# A nanobody against a Novosphingobium PilZ domain protein

The surface covered by this nanobody, on a PilZ domain-containing protein from an unclassified Novosphingobium, spanned several strands, neighbouring loops and part of a helix. It mixed hydrophobic side chains with charges of both signs. All structures and binding outcomes here were computed, and none was measured.

Target: MQPRQETRSPILWRVQVRAENGLRSFGHMIDLSAGGCCIEAEDKPPRIKSRILVRPDGLDGFAAQVQWVRGRQFGAAFDRPIYGPVLDHFVRKHAALAPYVSLGALG

Starting nanobody: DVQLVESGGGLVQPGGSLRLSCAASESISKNAPMAWYRQGPGEQRELVAVILGPDRTKYADSVKGRFTISRDNAKNMVYLLMSNLRPEDTAVYYCNRGPSDPWGQGTQVTVSS

Structure prediction before any mutation:
């Protein structure tokens, strides 16, 4: 389900996902906006509505809540929107070659 | 904890072919994307090809149709088959899971007559 007017930029950025119970897992962001991201998990995605910390390597991370899960992909909404110039920097640094198709149906 | 070592570079004439290899020191998740980057003289490192799965590959426009990325998860290997090479393909080639991971030494490809 697409967010209404929030622009999502295609990226490829490996991140650590930390659950509230301390369990760590890995995935990669495939899109990013000020308010959230879509992540494809390397293994099992977090549960819907759970709270997570999305940590790119070398960063403190973004507190978020899982909004949907489809196969190994999940969407998360950030607790605080990413400041515009910072978002622009991340999108440029981690730009994807082309938008990636959602993999929820493919697993 | 995973080391990635690039090899297979060399000097080749325009129109030639090379296959680059990327050996991982340990098993890497089959669902972790793998990528090849390159950095030419005085240039910034650029993403060349990405493989997310057997039928999920993407390429930079400059190499599309000439380069093929593949992986062999059983051997912990990633490959870049380069065909119809051009002088502008001259660069150090790196494999990586993403720019946040440490970079290896890379493998030099030089396309010159």
């Amino acid at each position: 389900m697409q967010p209404r007017q929030e622009t999502r930029s295609p990226i490829l950025w490996r991140v650590q996902v930390r659950a509230e119970n301390g369990l760590r897992s890995f995935g990669h962001m495939i899109d990013l906006s000020a308010g959230g991201c879509c992540i494809e998990a390397e293994d099992k995605p977090p549960r819907i509505k759970s709270r997570i910390l999305v940590r790119p390597d070398g960063l403190d991370g973004f507190a978020a809540q899982v909004q949907w899960v489809r196969g190994r992909q999940f969407g998360a909404a950030f607790d605080r929107p990413i400041y515009g110039p910072v978002l622009d920097h991340f999108v440029r640094k981690h730009a994807a070659l082309a938008p990636y198709v959602s993999l929820g149906a493919l697993g | 904890d995973v080391q990635l070592v690039e090899s297979g570079g060399g000097l080749v004439q325009p129109g030639g072919s090379l296959r680059l290899s990327c050996a991982a020191s340990e098993s890497i998740s089959k669902n972790a994307p793998m990528a090849w980057y390159r950095q030419g003289p005085g240039e910034q490192r650029e993403l060349v090809a990405v493989i997310l799965g057997p039928d999920r590959t993407k390429y930079a426009d400059s190499v599309k149709g000439r380069f093929t990325i593949s992986r062999d998860n059983a051997k912990n290997m990633v490959y870049l088959l380069m065909s119809n090479l051009r002088p502008e393909d001259t660069a150090v080639y790196y494999c990586n899971r993403g720019p946040s991971d440490p970079w290896g030494q890379g493998t030099q490809v030089t396309v010159s007559s």

Residues are numbered sequentially along each chain, without an antibody numbering scheme. Each round edited the parent sequence, meaning the best binder up to that point.

## CDR2 and its neighbouring loops

Round 1, R56→L with Y59→V, was predicted to weaken binding sharply. Binder R56 had formed a salt bridge with target E40, despite lying near target R72, while binder Y59 only grazed target L97. Leucine could not supply that charge pairing, but the variant had no reliable pose to inspect.

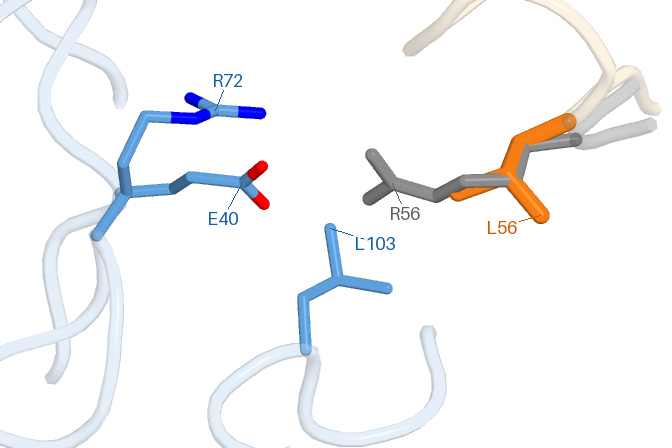
R56→L laid onto the parent's pose, with the old side chain gray, the new one orange, and target E40, R72 and L103 blue. Throughout, dashed lines are the polar contacts of just the one model drawn; a bond that most other predictions lack is treated as absent in the text.

Relative to the parent sequence, L52→D with Y59→D in round 2 was expected to bind far worse. Binder L52 had rested against target H28 and Y100. Putting a carboxylate between those rings was plausibly costly, though the pose was uncertain and neither edit was isolated.

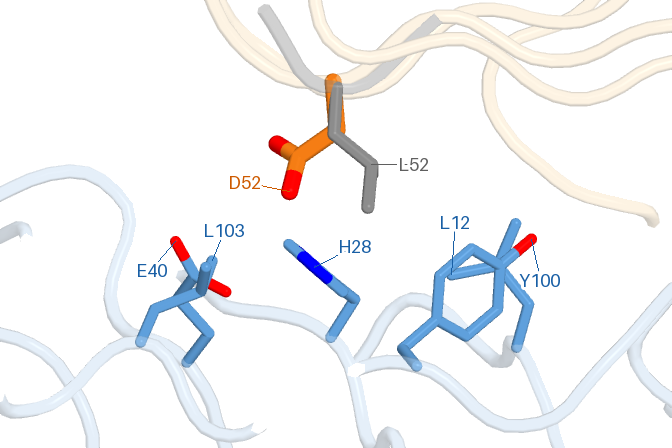
L52→D laid onto the parent's pose near target L12, H28, E40 and Y100.

Modelling suggested that round 3, R56→H with S100→L, left affinity much lower. Histidine, shorter and mostly neutral, was a poor prospect for reaching target E40, and leucine replaced a small polar residue that had touched target D57. No dependable pose emerged.

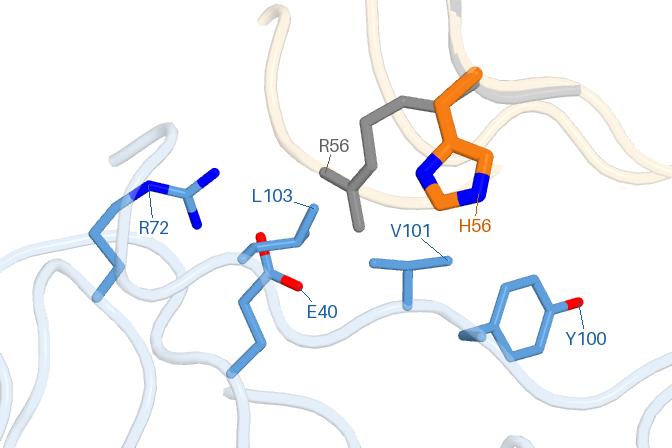
R56→H laid onto the parent's pose near target E40, R72 and Y100.

For R56→Q alone, in round 4, the predicted result was weaker binding. The pose was again unresolved, but this single edit suggested that a neutral hydrogen bonder could not replace arginine's salt bridge to target E40.

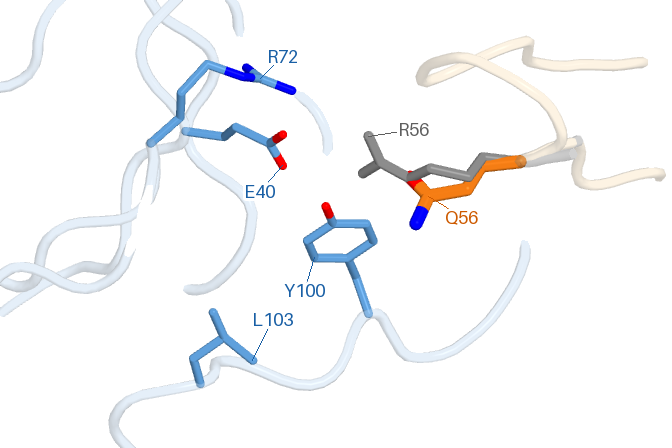
R56→Q with target E40, R72, Y100 and L103.

Round 5, A32→N with R56→K, was predicted to bind far worse than the parent sequence and gave no trustworthy pose. Lysine kept the charge, but perhaps lacked arginine's reach and geometry at target E40. Asparagine might equally have crowded the spot where binder A32 met target E42.

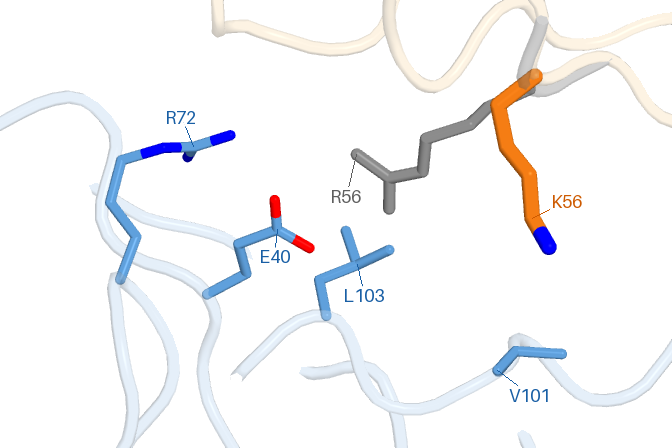
R56→K laid onto the parent's pose near target E40 and R72.

In round 6, L52→P with K58→R lowered the computed affinity. Both original residues had touched target Y100, with L52 also meeting target H28 and K58 target L97. Proline might have distorted CDR2, or arginine might have been too bulky; the unsettled pose could not distinguish these.

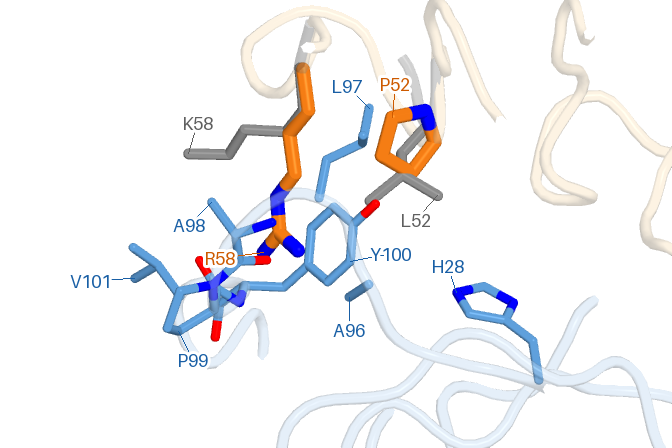
L52→P and K58→R laid onto the parent's pose near target H28, L97 and Y100.

## CDR3 along the target strand

The outcome for round 7, G98→V with D101→E, was improved predicted binding. The glycine had made no steady contact, whereas valine nestled against target L12 and formed a backbone-to-backbone hydrogen bond with target R14. Binder D101 had sat close to the like-charged target D57, which glutamate only brushed. Added hydrophobic contact and reduced repulsion could both have helped, and both edits were carried forward.

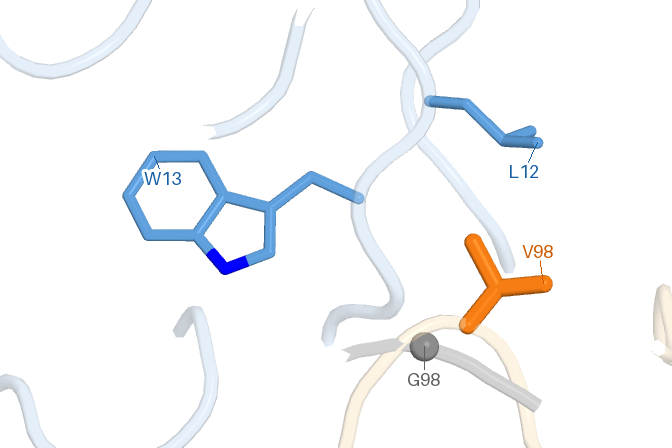
G98→V with target L12 and W13.

## The central patch and its margins

Round 8, P33→A with K58→A, was predicted to bind better than its parent. Binder A33 kept proline's contact with target H28, and A58 touched target L97 and Y100, where lysine in this parent had reached only L97. Binder S29 also gained a hydrogen bond to the backbone of target E42. Smaller side chains may have let the surfaces settle together. Both alanines were kept.

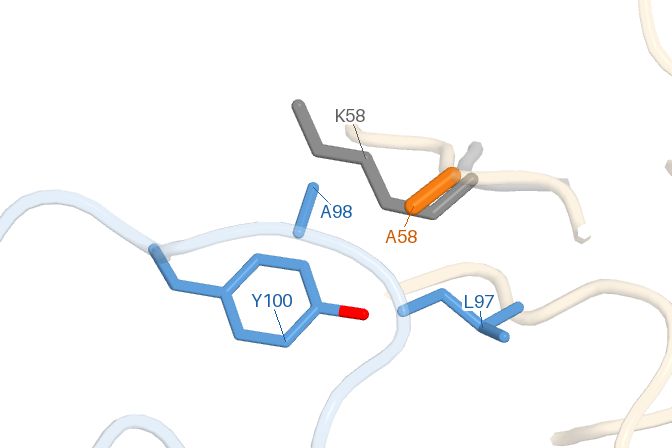
K58→A with target L97, A98 and Y100.

The model put affinity higher after P54→G in round 9, and this variant became the parent sequence. Neither residue made steady contact with the target, so contacts did not explain the gain. Glycine may have relaxed the CDR2 turn.

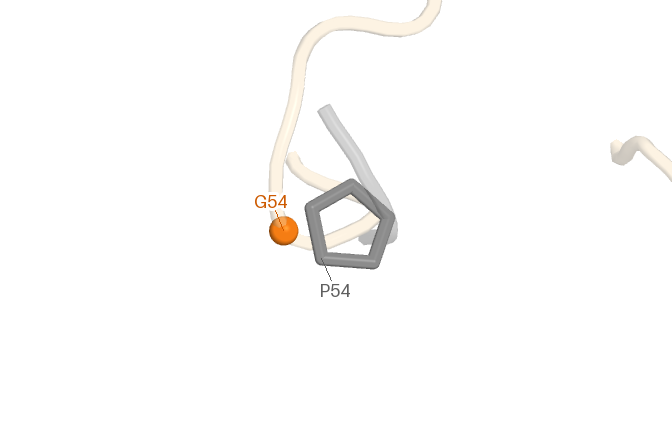
P54→G, with no target residue close enough to be drawn.

For round 10, L52→F with V98→G, the prediction was poorer binding. Leucine had contacted target L12, H28 and Y100; phenylalanine met L12 and target V101. Glycine made backbone hydrogen bonds with target W13 and R14 but gave up valine's contact with L12. Binder E101 gained contact with target D57, while binder P99 left target H94.

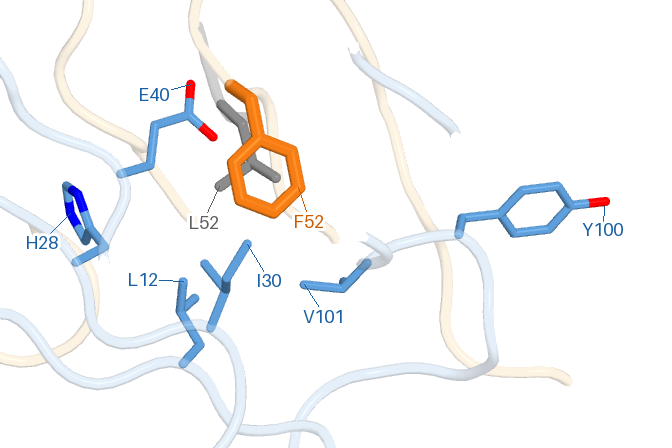
L52→F with target L12, H28, Y100 and V101.

L52→F alone, in round 11, was expected to bind far worse than the parent sequence. The ring retained all three of leucine's partners, yet binder P99 again lost target H94. The larger side chain may have propped the interface open. The milder loss in round 10 hinted that glycine at binder position 98 partly accommodated it.

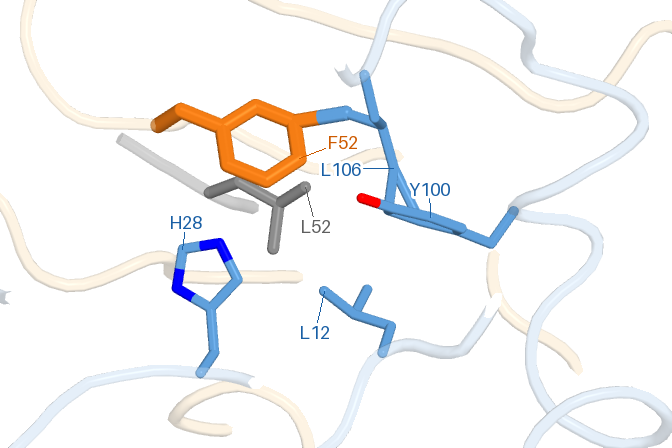
L52→F with target L12, H28, Y100 and L106.

## CDR1 and CDR3 at the edges

Round 12, Y59→V with S100→P, left modelled affinity much lower. Valine grazed target L97 as tyrosine had, and proline lost serine's faint contact with target D57. Farther away, binder S29 and A32 let go of target E42, although binder A33 gained a backbone hydrogen bond to target H28. Either edit might have disturbed CDR1 indirectly.

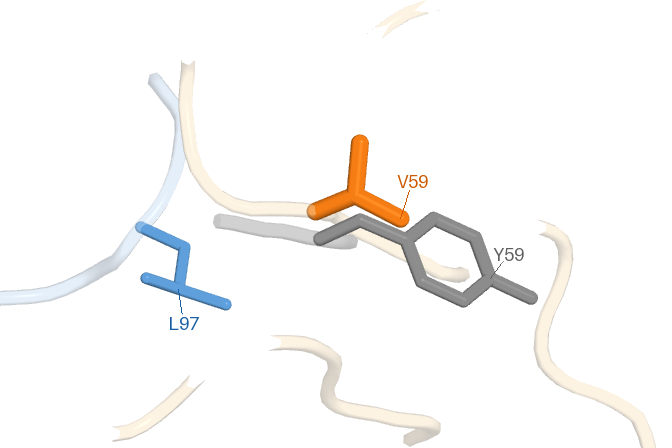
Y59→V beside target L97.

With S29→L in round 13, predicted binding deteriorated. Leucine still touched target E42 but could not reproduce serine's hydrogen bond to its backbone, suggesting that the hydroxyl was worth more than extra bulk.

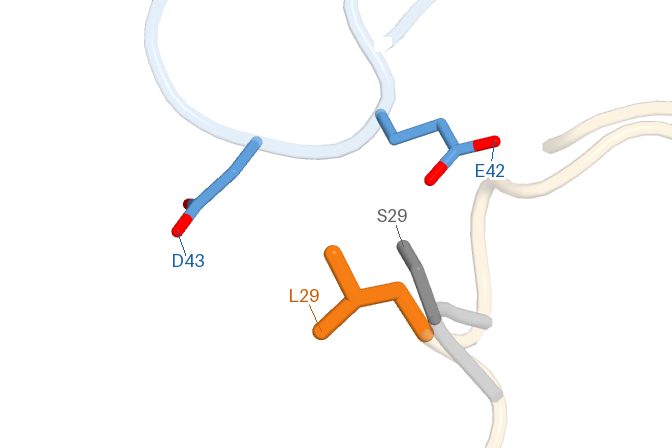
S29→L with target E42 and D43.

R97→Q in round 14 was predicted to bind about as well as the parent sequence, and was not adopted. Glutamine kept the contact with target R14 while removing a pairing of positive charges. That repulsion apparently cost little, or its relief was offset elsewhere.

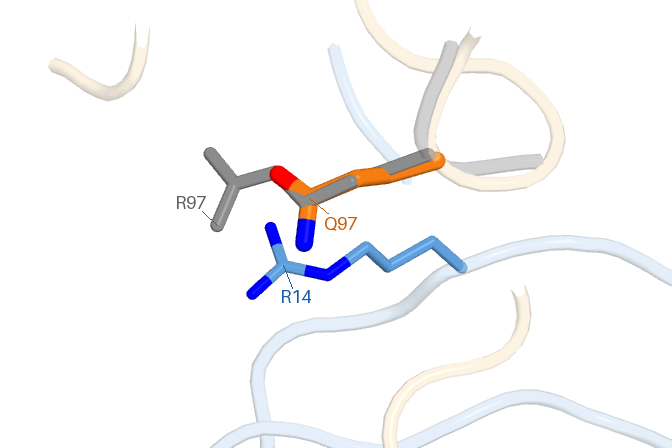
R97→Q beside target R14.

The model suggested a large drop in affinity for round 15, N31→W with V98→Q. Binder N31 had hydrogen bonded to target R72 and the backbone of target E42; tryptophan only skimmed them. Glutamine touched target R14 but lost valine's backbone bond and its contact with target L12. The pose shifted, and binder R97 gained a backbone hydrogen bond to target H28, while binder P99 lost target H94 and binder E101 lost a backbone hydrogen bond to target D57.

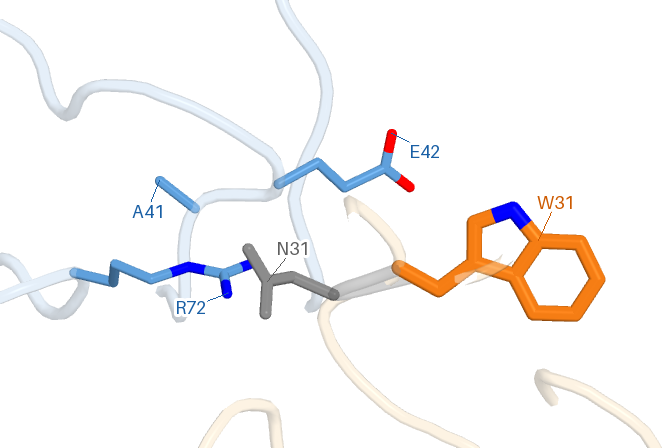
N31→W with target A41, E42 and R72.

For V98→R in round 16, the prediction was weaker binding. Arginine made only glancing contact with the like-charged target R14, forfeiting both of valine's interactions, and binder E101 again lost its bond to target D57. A compact nonpolar residue seemed to suit this strand better.

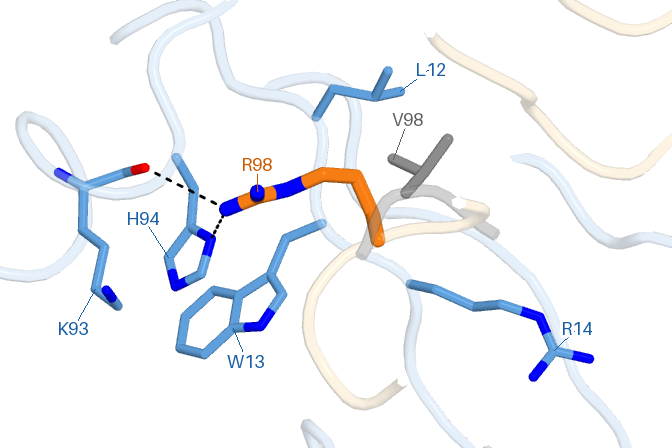
V98→R with target L12, W13, R14 and H94.

## Around target E40 and R72

Round 17, N31→Q with Y59→W, was expected to bind far worse than its parent. Glutamine touched target E42 and R72 without either of asparagine's hydrogen bonds, perhaps because it was too long. Tryptophan merely brushed target L97 and L106. The pose moved, and CDR3 lost its contact with target H94 and its bond to target D57.

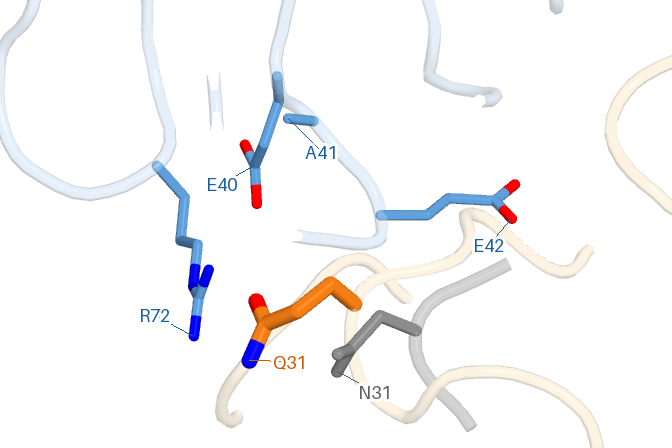
N31→Q with target E40, A41, E42 and R72.

G53→D in round 18 lowered the modelled affinity. Glycine had lightly touched target E40 and R72. Aspartate formed a salt bridge with R72 but also approached the negative E40, and binder S29 lost its hydrogen bond to target E42. Those costs apparently outweighed the new ion pair.

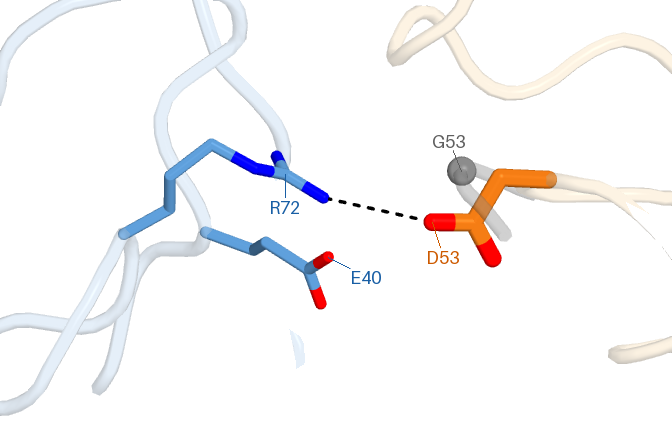
G53→D with target E40 and R72.

## What this surface wanted

The best design came from round 9 and carried P33→A, P54→G, K58→A, G98→V and D101→E. It was predicted to bind far better than the starting nanobody, with moderate confidence in the interface.

Final nanobody: DVQLVESGGGLVQPGGSLRLSCAASESISKNAAMAWYRQGPGEQRELVAVILGGDRTAYADSVKGRFTISRDNAKNMVYLLMSNLRPEDTAVYYCNRVPSEPWGQGTQVTVSS

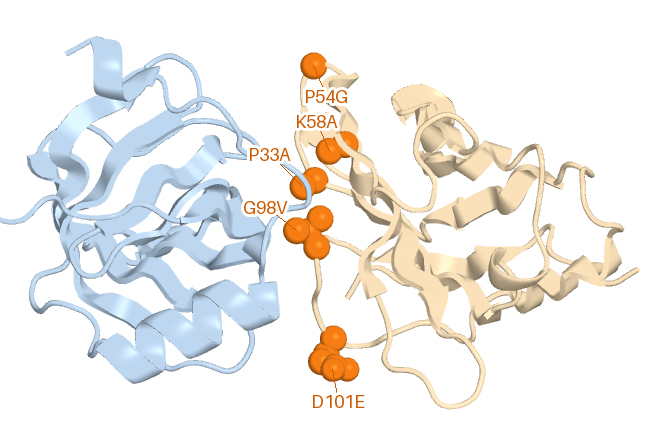
The whole final complex, with the target pale blue, the binder pale orange and the side chains that differ from the start as orange spheres.

At the polar edge, the predictions favored short hydrogen bonders in CDR1: binder S29 and N31 for the backbone of target E42, with N31 also engaging target R72. They favored arginine at binder position 56 opposite target E40, although its replacements were all tested in the starting design and only glutamine was tested alone.

Across target L12, H28, L97 and Y100, they favored modest nonpolar side chains: binder L52 and V98, and the jointly introduced A33 and A58, alongside the untested L47 and V50. Binder P99 against target H94 and E101 bonded to target D57 accompanied the best design. Glycine was preferred at binder positions 53 and 54, while position 97 tolerated glutamine.

The predictions argued against a bulky ring at binder position 52, a long charged residue at 98, larger side chains in place of the CDR1 hydrogen bonders, and an acid near target E40, even one that gained a salt bridge to target R72.